# Side chain by side chain: a nanobody against RMI2

The target is RecQ-mediated genome instability protein 2 (RMI2) from Ditrysia, possibly just one domain of it: MAVNPIKYLSKDLIDKPIPLDVWLQGTIEEVVGNNILIISDNFGKVKITKLESADGVVDTKSTYCCIIGVAVNTKGLPEVQATKFIDLSMQPQMKMSWETEVQEAQLLLQGKILPTIK

The starting binder is a 119-residue nanobody: QVQLQESGGGLVQPGGSLRLSCAASGFTFSDHSMYWVRQAPEKGLEWVSTIMAGSGILYYKDSVKGRFTVSRDNAKNTLYLQMNSLKPEDAAQYYCARLDLRLKSFPYRGQGTQVTVSS

Predicted complex (target, then binder):
């Protein structure tokens, strides 16, 4: 049974203790070689490294992606070493829903849903 | 306008199985994460499981993980909960729900369906 990594917006990574298992989505802003991406969401950018060792294949035409990985720097421009790359370029609903999905997941994991029960 | 209708509850023995269904209408079902919540007698509402809209990722309360499976069929506007290895502590009224992020609660839910586990 796989443990689901926690979903974060780029801003949520800042100053988090490392190493941190993360689940990100972002627009691919820059592809450097075959192993580095710069991705963005509405709140900032994240540098993705170690793609040559990750499950999944980056197509040069990819525009949007999901990254499963480990944050190894959370100061300034966060850095995440990828364990999995998922091309989401043809799945616009996942881009449109991401911010809400992160907010819902964070509330759920923090126990902040159903506050009258808590 | 939002309508959610749960069904599939019943009486089972410990270790038994039930499959709950929830028919949805009045909103674009595929755009919304869907939740199962439950309420036992004299207890508050308790979160059970979630299926996210975009990613389809599944979340479970720890006590049901490995026993329950949430799924959806967006073409049929239907949410499902497969409940296996049922225990007495699972007995409750089960509700299909949408989260309101501002309220952090479930104003959109149906009438519920009763699950009773006899021992």
């Amino acid at each position: 049974m796989a443990v689901n990594p926690i979903k974060y917006l780029s801003k949520d990574l800042i100053d988090k203790p490392i190493p941190l298992d993360v689940w990100l989505q972002g627009t691919i802003e820059e592809v450097v070689g075959n192993n580095i991406l710069i991705i963005s969401d509405n709140f900032g950018k994240v540098k993705i490294t170690k793609l040559e060792s990750a499950d999944g294949v980056v197509d040069t035409k990819s525009t949007y992606c999901c990254i499963i990985g480990v944050a190894v720097n959370t100061k300034g421009l966060p850095e995440v070493q990828a364990t999995k790359f998922i091309d989401l370029s043809m799945q616009p609903q996942m881009k449109m829903s991401w911010e809400t999905e992160v907010q819902e997941a964070q509330l759920l994991l923090q126990g902040k849903i159903l506050p009258t029960i808590k | 306008q939002v309508q959610l209708q749960e069904s599939g509850g019943g009486l089972v023995q410990p270790g038994g199985s039930l499959r709950l269904s929830c028919a949805a209408s009045g909103f674009t079902f595929s755009d919304h994460s869907m939740y199962w919540v439950r309420q036992a007698p004299e207890k508050g509402l308790e979160w059970v499981s979630t299926i996210m809209a975009g990613s389809g990722i599944l979340y479970y309360k720890d006590s049901v993980k490995g026993r329950f499976t949430v799924s959806r069929d967006n073409a049929k506007n239907t949410l499902y909960l497969q409940m296996n290895s049922l225990k007495p502590e699972d007995a409750a009224q089960y509700y299909c729900a949408r989260l309101d992020l501002r309220l952090k609660s479930f104003p959109y839910r149906g009438q519920g369906t009763q699950v009773t586990v006899s021992s």

The site centres on a helical stretch of the target bearing E101, E104 and L108, flanked by W23 on a strand and by K7 and I113 in loops. All three binder CDRs and some framework residues touch it.

Every structure and outcome here is a computational estimate, not a measurement. Each variant is made from, and compared with, the incumbent, the best design so far. Mutations are always in the binder, and numbering is sequential along each chain rather than by an antibody scheme.

## CDR2 and the neighbouring CDR1

Binder I57 in CDR2 rests against target W23. How does I57L alter the interaction?

Result: Predicted binding is about the same, so I57 stays. The leucine leans on target K7 instead, and binder Y59 loses its hydrogen bond to that lysine.

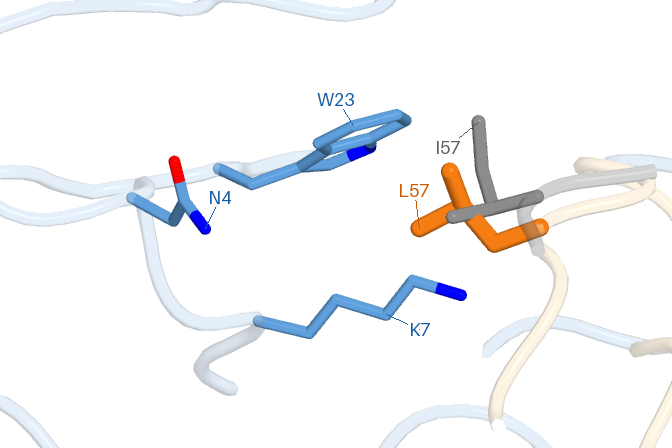
I57L near target N4, K7 and W23, with the old side chain gray, the new one orange and target residues blue. In every panel, a dashed line is a polar contact in that particular model; a bond that most other predictions lack is treated as absent in the text.

Binder Y35 in CDR1 hydrogen-bonds to target E104. Is Y35R a gain-of-binding variant?

Result: No, predicted binding falls sharply, and no reliable pose emerges. Arginine could in principle pair with glutamate, so the tyrosine's shape probably matters more than charge.

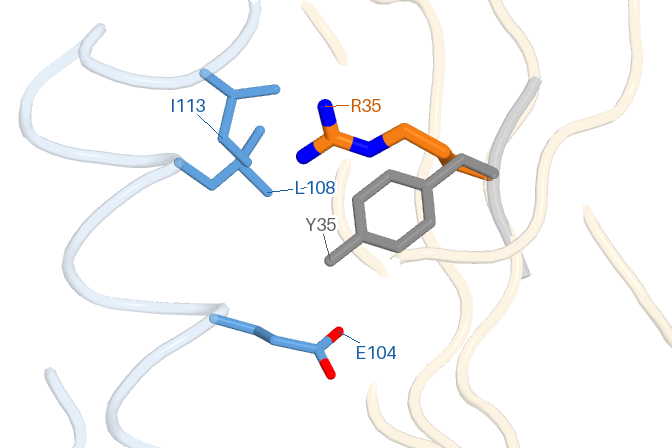
Y35R laid onto the earlier pose, near target E104, L108 and I113.

Binder S55 in CDR2 hydrogen-bonds to target E101 through both backbone and side chain. What is the net effect of S55T?

Result: A predicted gain, making this the incumbent. Threonine keeps both bonds and packs against target W23 and E101, plausibly thanks to its extra methyl group. Binder G54 gains a backbone bond to E101, while binder S33 loses its bond to E104.

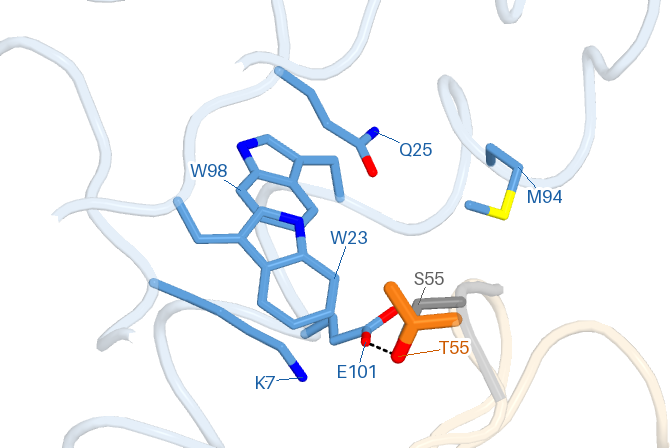
S55T near target W23, Q25 and E101.

Binder T55 now touches target W23 and bonds to E101. What does T55W do to the interaction?

Result: The modelled interaction is enhanced, and W55 is carried forward. Tryptophan spreads over target W23, C66, I86, L88 and M94 and hydrogen-bonds to Q25. Covering this hydrophobic patch seems to outweigh lost hydrogen bonds to target E101 and Q93.

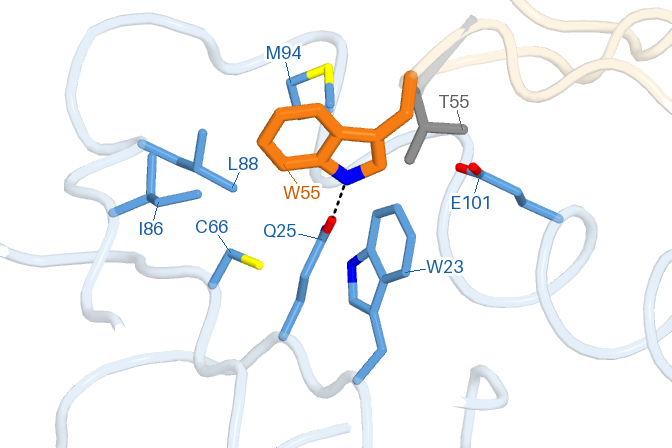
T55W near target W23, Q25, C66, I86, L88 and M94.

## Along the helix and its flanks

Binder Y59 in CDR2 lies against target L108, while S105 in CDR3 has no lasting contact. Does Y59L with S105L gain binding?

Result: No, it is predicted to lose a great deal. L59 only grazes L108, and L105 finds no steady partner. Lost aromatic packing is a plausible cause, though the mutations are not separated.

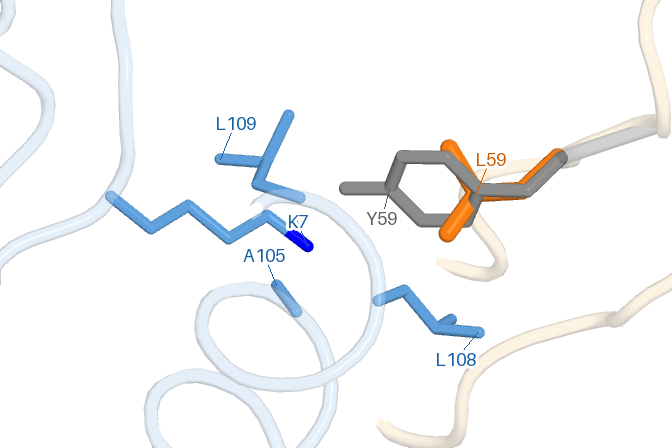
Y59L near target K7, A105, L108 and L109.

Binder K104 in CDR3 touches target L107 and pairs backbone to backbone with L114. What is the net effect of K104R?

Result: Essentially none is predicted, so K104 stays. Arginine keeps both contacts and reaches target K112, where repulsion between like charges may cancel the added packing.

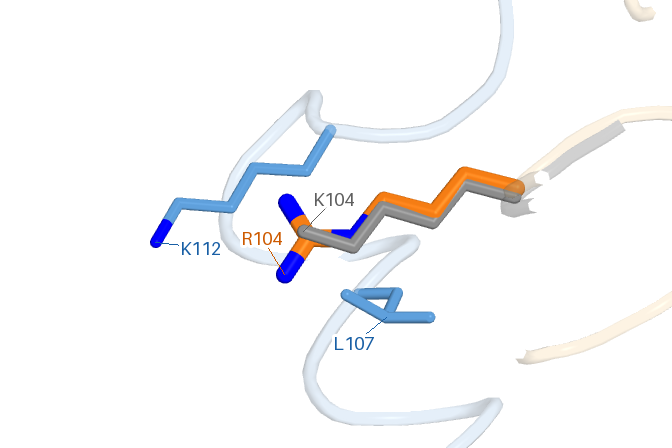
K104R near target L107 and K112.

In the incumbent, Y35 bonds to target E104 and packs against it and L108. How does Y35E change the interaction?

Result: The predicted interaction is greatly diminished, with no dependable pose. Glutamate would probably repel E104, but since arginine fares badly too, losing the ring and its hydroxyl is the likelier shared cause.

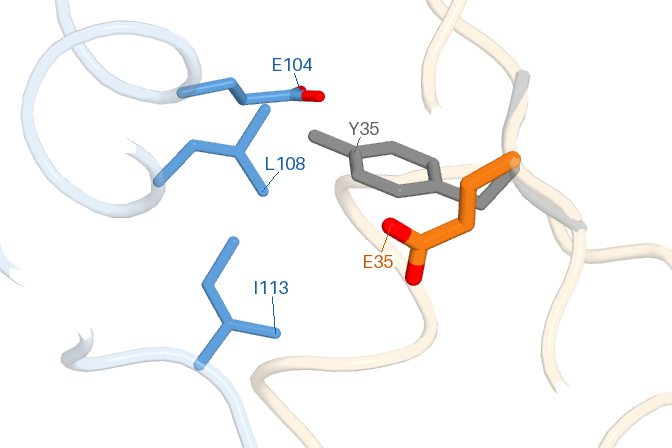
Y35E laid onto the earlier pose, near target E104, L108 and I113.

Binder I57 still touches target W23, now alongside binder W55. Does I57L gain binding in this setting?

Result: No, it is computed to be about neutral, and I57 remains. Leucine touches both target K7 and W23, suggesting that these similar side chains are interchangeable here.

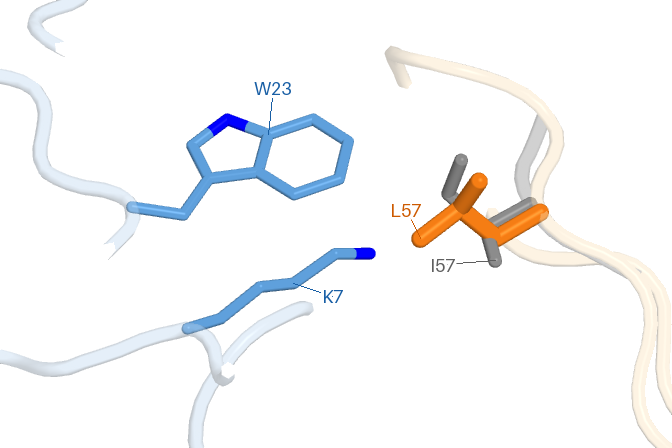
I57L near target K7 and W23.

Binder W55 covers the hydrophobic patch, and K104 meets target L107 and L114. What is the net effect of W55S with K104Y?

Result: A large predicted loss, without a trustworthy pose. Serine is too small to cover the patch, which may explain much of it; the tyrosine's share is unknown.

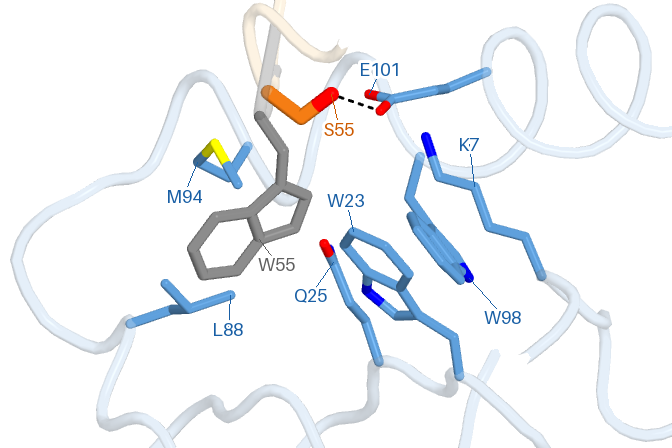
W55S near target W23, Q25, L88 and M94.

With binder W55 on that same patch and S105 making no steady contact, how does W55T with S105Y alter the interaction?

Result: The modelled interaction is much weaker. T55 bonds to target E101 but leaves the patch bare, while Y105 touches target L114. The earlier comparison of threonine and tryptophan points to position 55 as a likely cause.

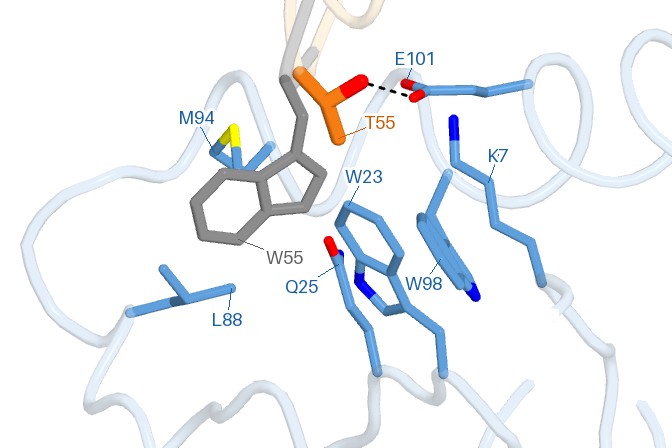
W55T near target W23, M94 and E101.

Binder F106 in CDR3 sits against target loop residues I113 and L114. Is F106N a gain-of-binding variant?

Result: No, predicted binding drops steeply and the pose becomes uncertain. A small polar amide is probably a poor partner for two aliphatic side chains.

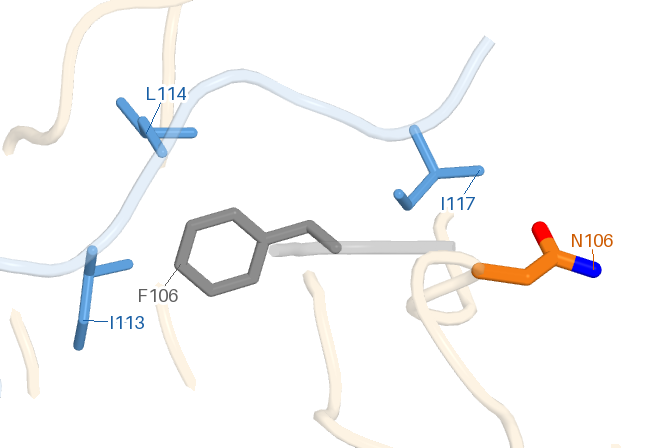
F106N laid onto the earlier pose, near target I113, L114 and I117.

## Where CDR1 and CDR2 meet the helical face

Binder D31 in CDR1 only brushes target S97. What is the net effect of D31L?

Result: A computed gain, and L31 joins the incumbent. Leucine packs against target Q93 and M96, apparently making use of a surface that the charged aspartate leaves idle.

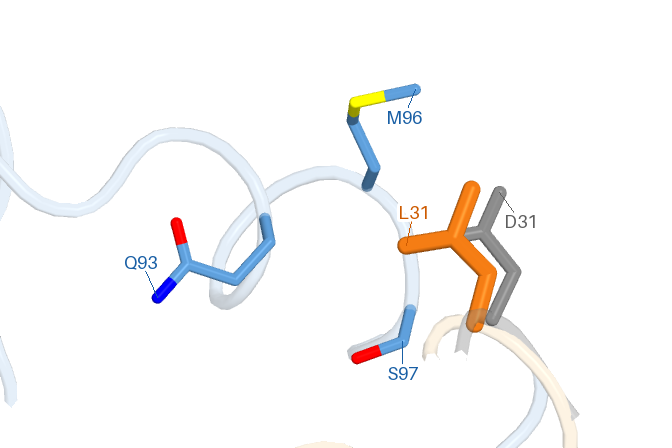
D31L near target Q93, M96 and S97.

Binder S33, also in CDR1, makes only glancing contact with target E104. How does S33K affect the interaction?

Result: It is predicted to be far weaker, with no convincing pose. Despite the acidic target residues nearby, lysine may be too long for the space.

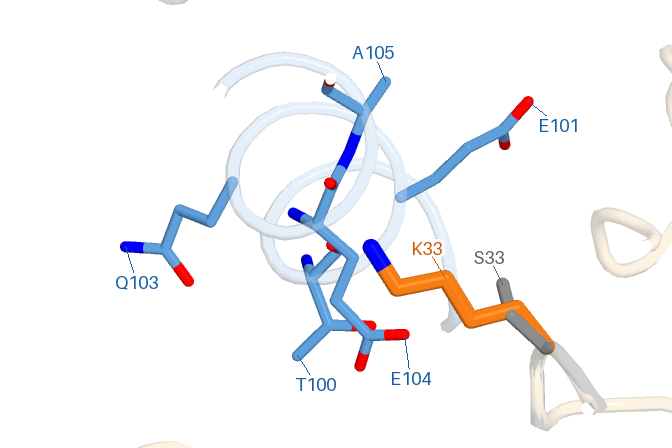
S33K laid onto the earlier pose, near target T100, E101 and E104.

Binder M52 in CDR2 lies across target E101, E104 and A105. Does M52F gain binding?

Result: No, the predicted loss is large. Phenylalanine keeps E101 and A105 but misses E104, and binder Y59 comes off target L108. A rigid ring may follow the helix less well than flexible methionine.

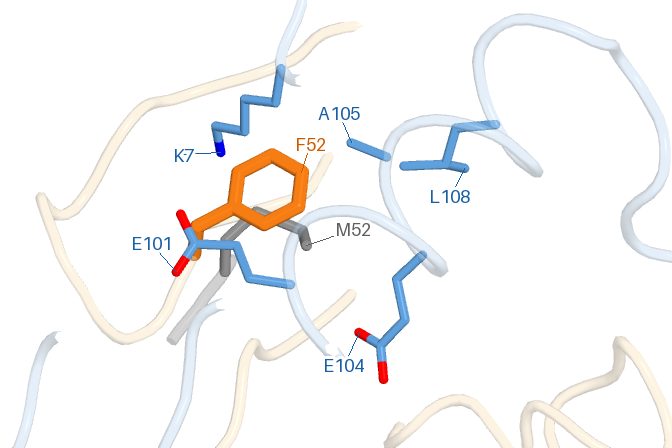
M52F near target E101, E104, A105 and L108.

Binder S33 skims target E104, and I57 rests on target W23. What is the net effect of S33N with I57S?

Result: A predicted gain, and both are carried forward. N33 packs against target E104 and hydrogen-bonds to it and to the T100 backbone. S57 bonds to target K7, and binder W55 picks up target W98, although some packing on L114 is lost. The new hydrogen bonds probably help, but neither mutation can be credited alone.

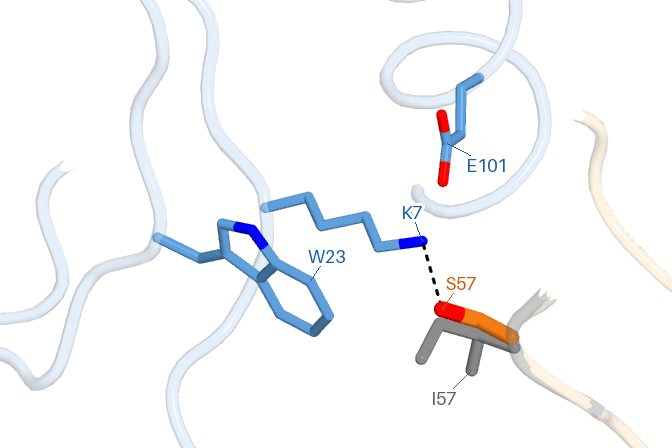
I57S near target K7, W23 and E101.

## Across CDR2

Binder M52 spans target E101, E104 and A105, while S57 bonds to target K7. How does M52I with S57N alter the interaction?

Result: The predicted interaction is diminished. N57 keeps the K7 bond, but I52 reaches only E101, and binder N33 loses its bond to target T100. Poorer helix coverage would fit with M52F, though N57 may contribute.

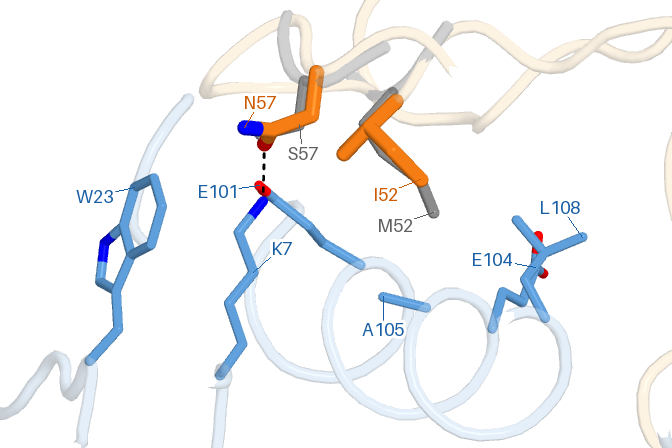
M52I and S57N near target K7, E101, E104 and A105.

Binder G54 lightly touches target M94, S97 and E101, next to W55 on the hydrophobic patch. Is G54Y with W55L a gain-of-binding variant?

Result: No, it is computed to bind far worse. Y54 bonds to target Q25 and packs against Q25, M94, W98 and E101, but L55 retains only W23. CDR1 also loses contacts with target M96 and T100. The neighbouring ring apparently cannot stand in for tryptophan.

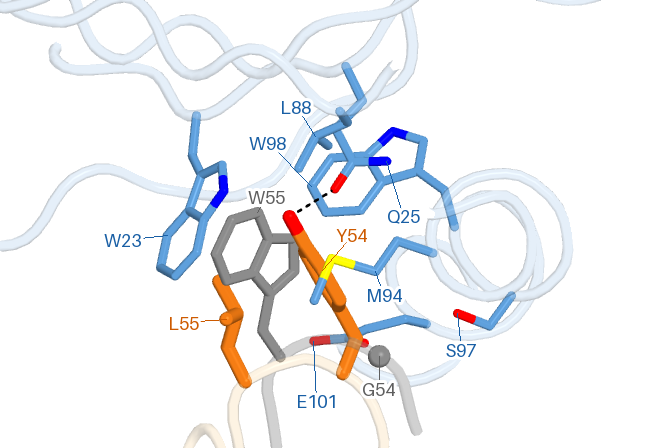
G54Y and W55L near target W23, Q25, M94 and W98.

Binder Y59 still leans on target L108. What is the net effect of Y59P?

Result: A large predicted loss. Proline scarcely reaches L108, and binder N33, M52 and W55 each lose a contact. Both replacements at 59 give up the ring's packing, and proline may also distort the backbone.

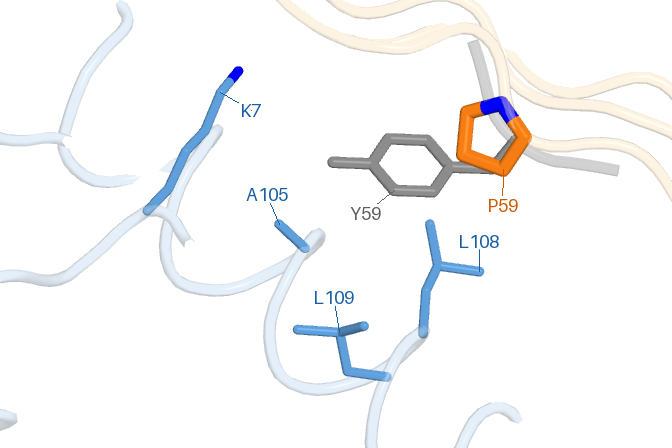
Y59P near target K7, A105, L108 and L109.

## What this target wants

The best design carries D31L, S33N, S55W and I57S. It has a confidently modelled interface and ranks far above the start in predicted binding.

Its sequence is: QVQLQESGGGLVQPGGSLRLSCAASGFTFSLHNMYWVRQAPEKGLEWVSTIMAGWGSLYYKDSVKGRFTVSRDNAKNTLYLQMNSLKPEDAAQYYCARLDLRLKSFPYRGQGTQVTVSS

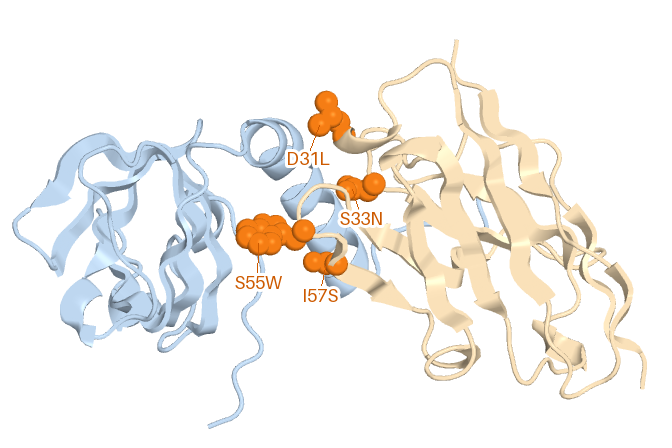
The whole final complex, with the target pale blue, the binder pale orange and side chains that differ from the start as orange spheres.

The predictions favor tryptophan at binder position 55, covering the target's hydrophobic patch around W23, I86 and M94 while bonding to Q25. Along the helical face, they favor leucine at 31 against target Q93 and M96, flexible methionine at 52, and tyrosines at 35 and 59 to engage target E104 and L108. In CDR3, they favor phenylalanine at 106 against target I113, and accept lysine or arginine at 104, whose backbone pairs with target L114.

Compact polar residues, N33 and S57, are favored as a pair, though 57 also tolerates isoleucine or leucine. The predictions argue against charged residues at 35, lysine at 33, phenylalanine and probably isoleucine at 52, and giving up the rings at 55, 59 or 106. Acidic as this helix is, close packing and neutral hydrogen-bonding groups are expected to serve it better than added positive charge.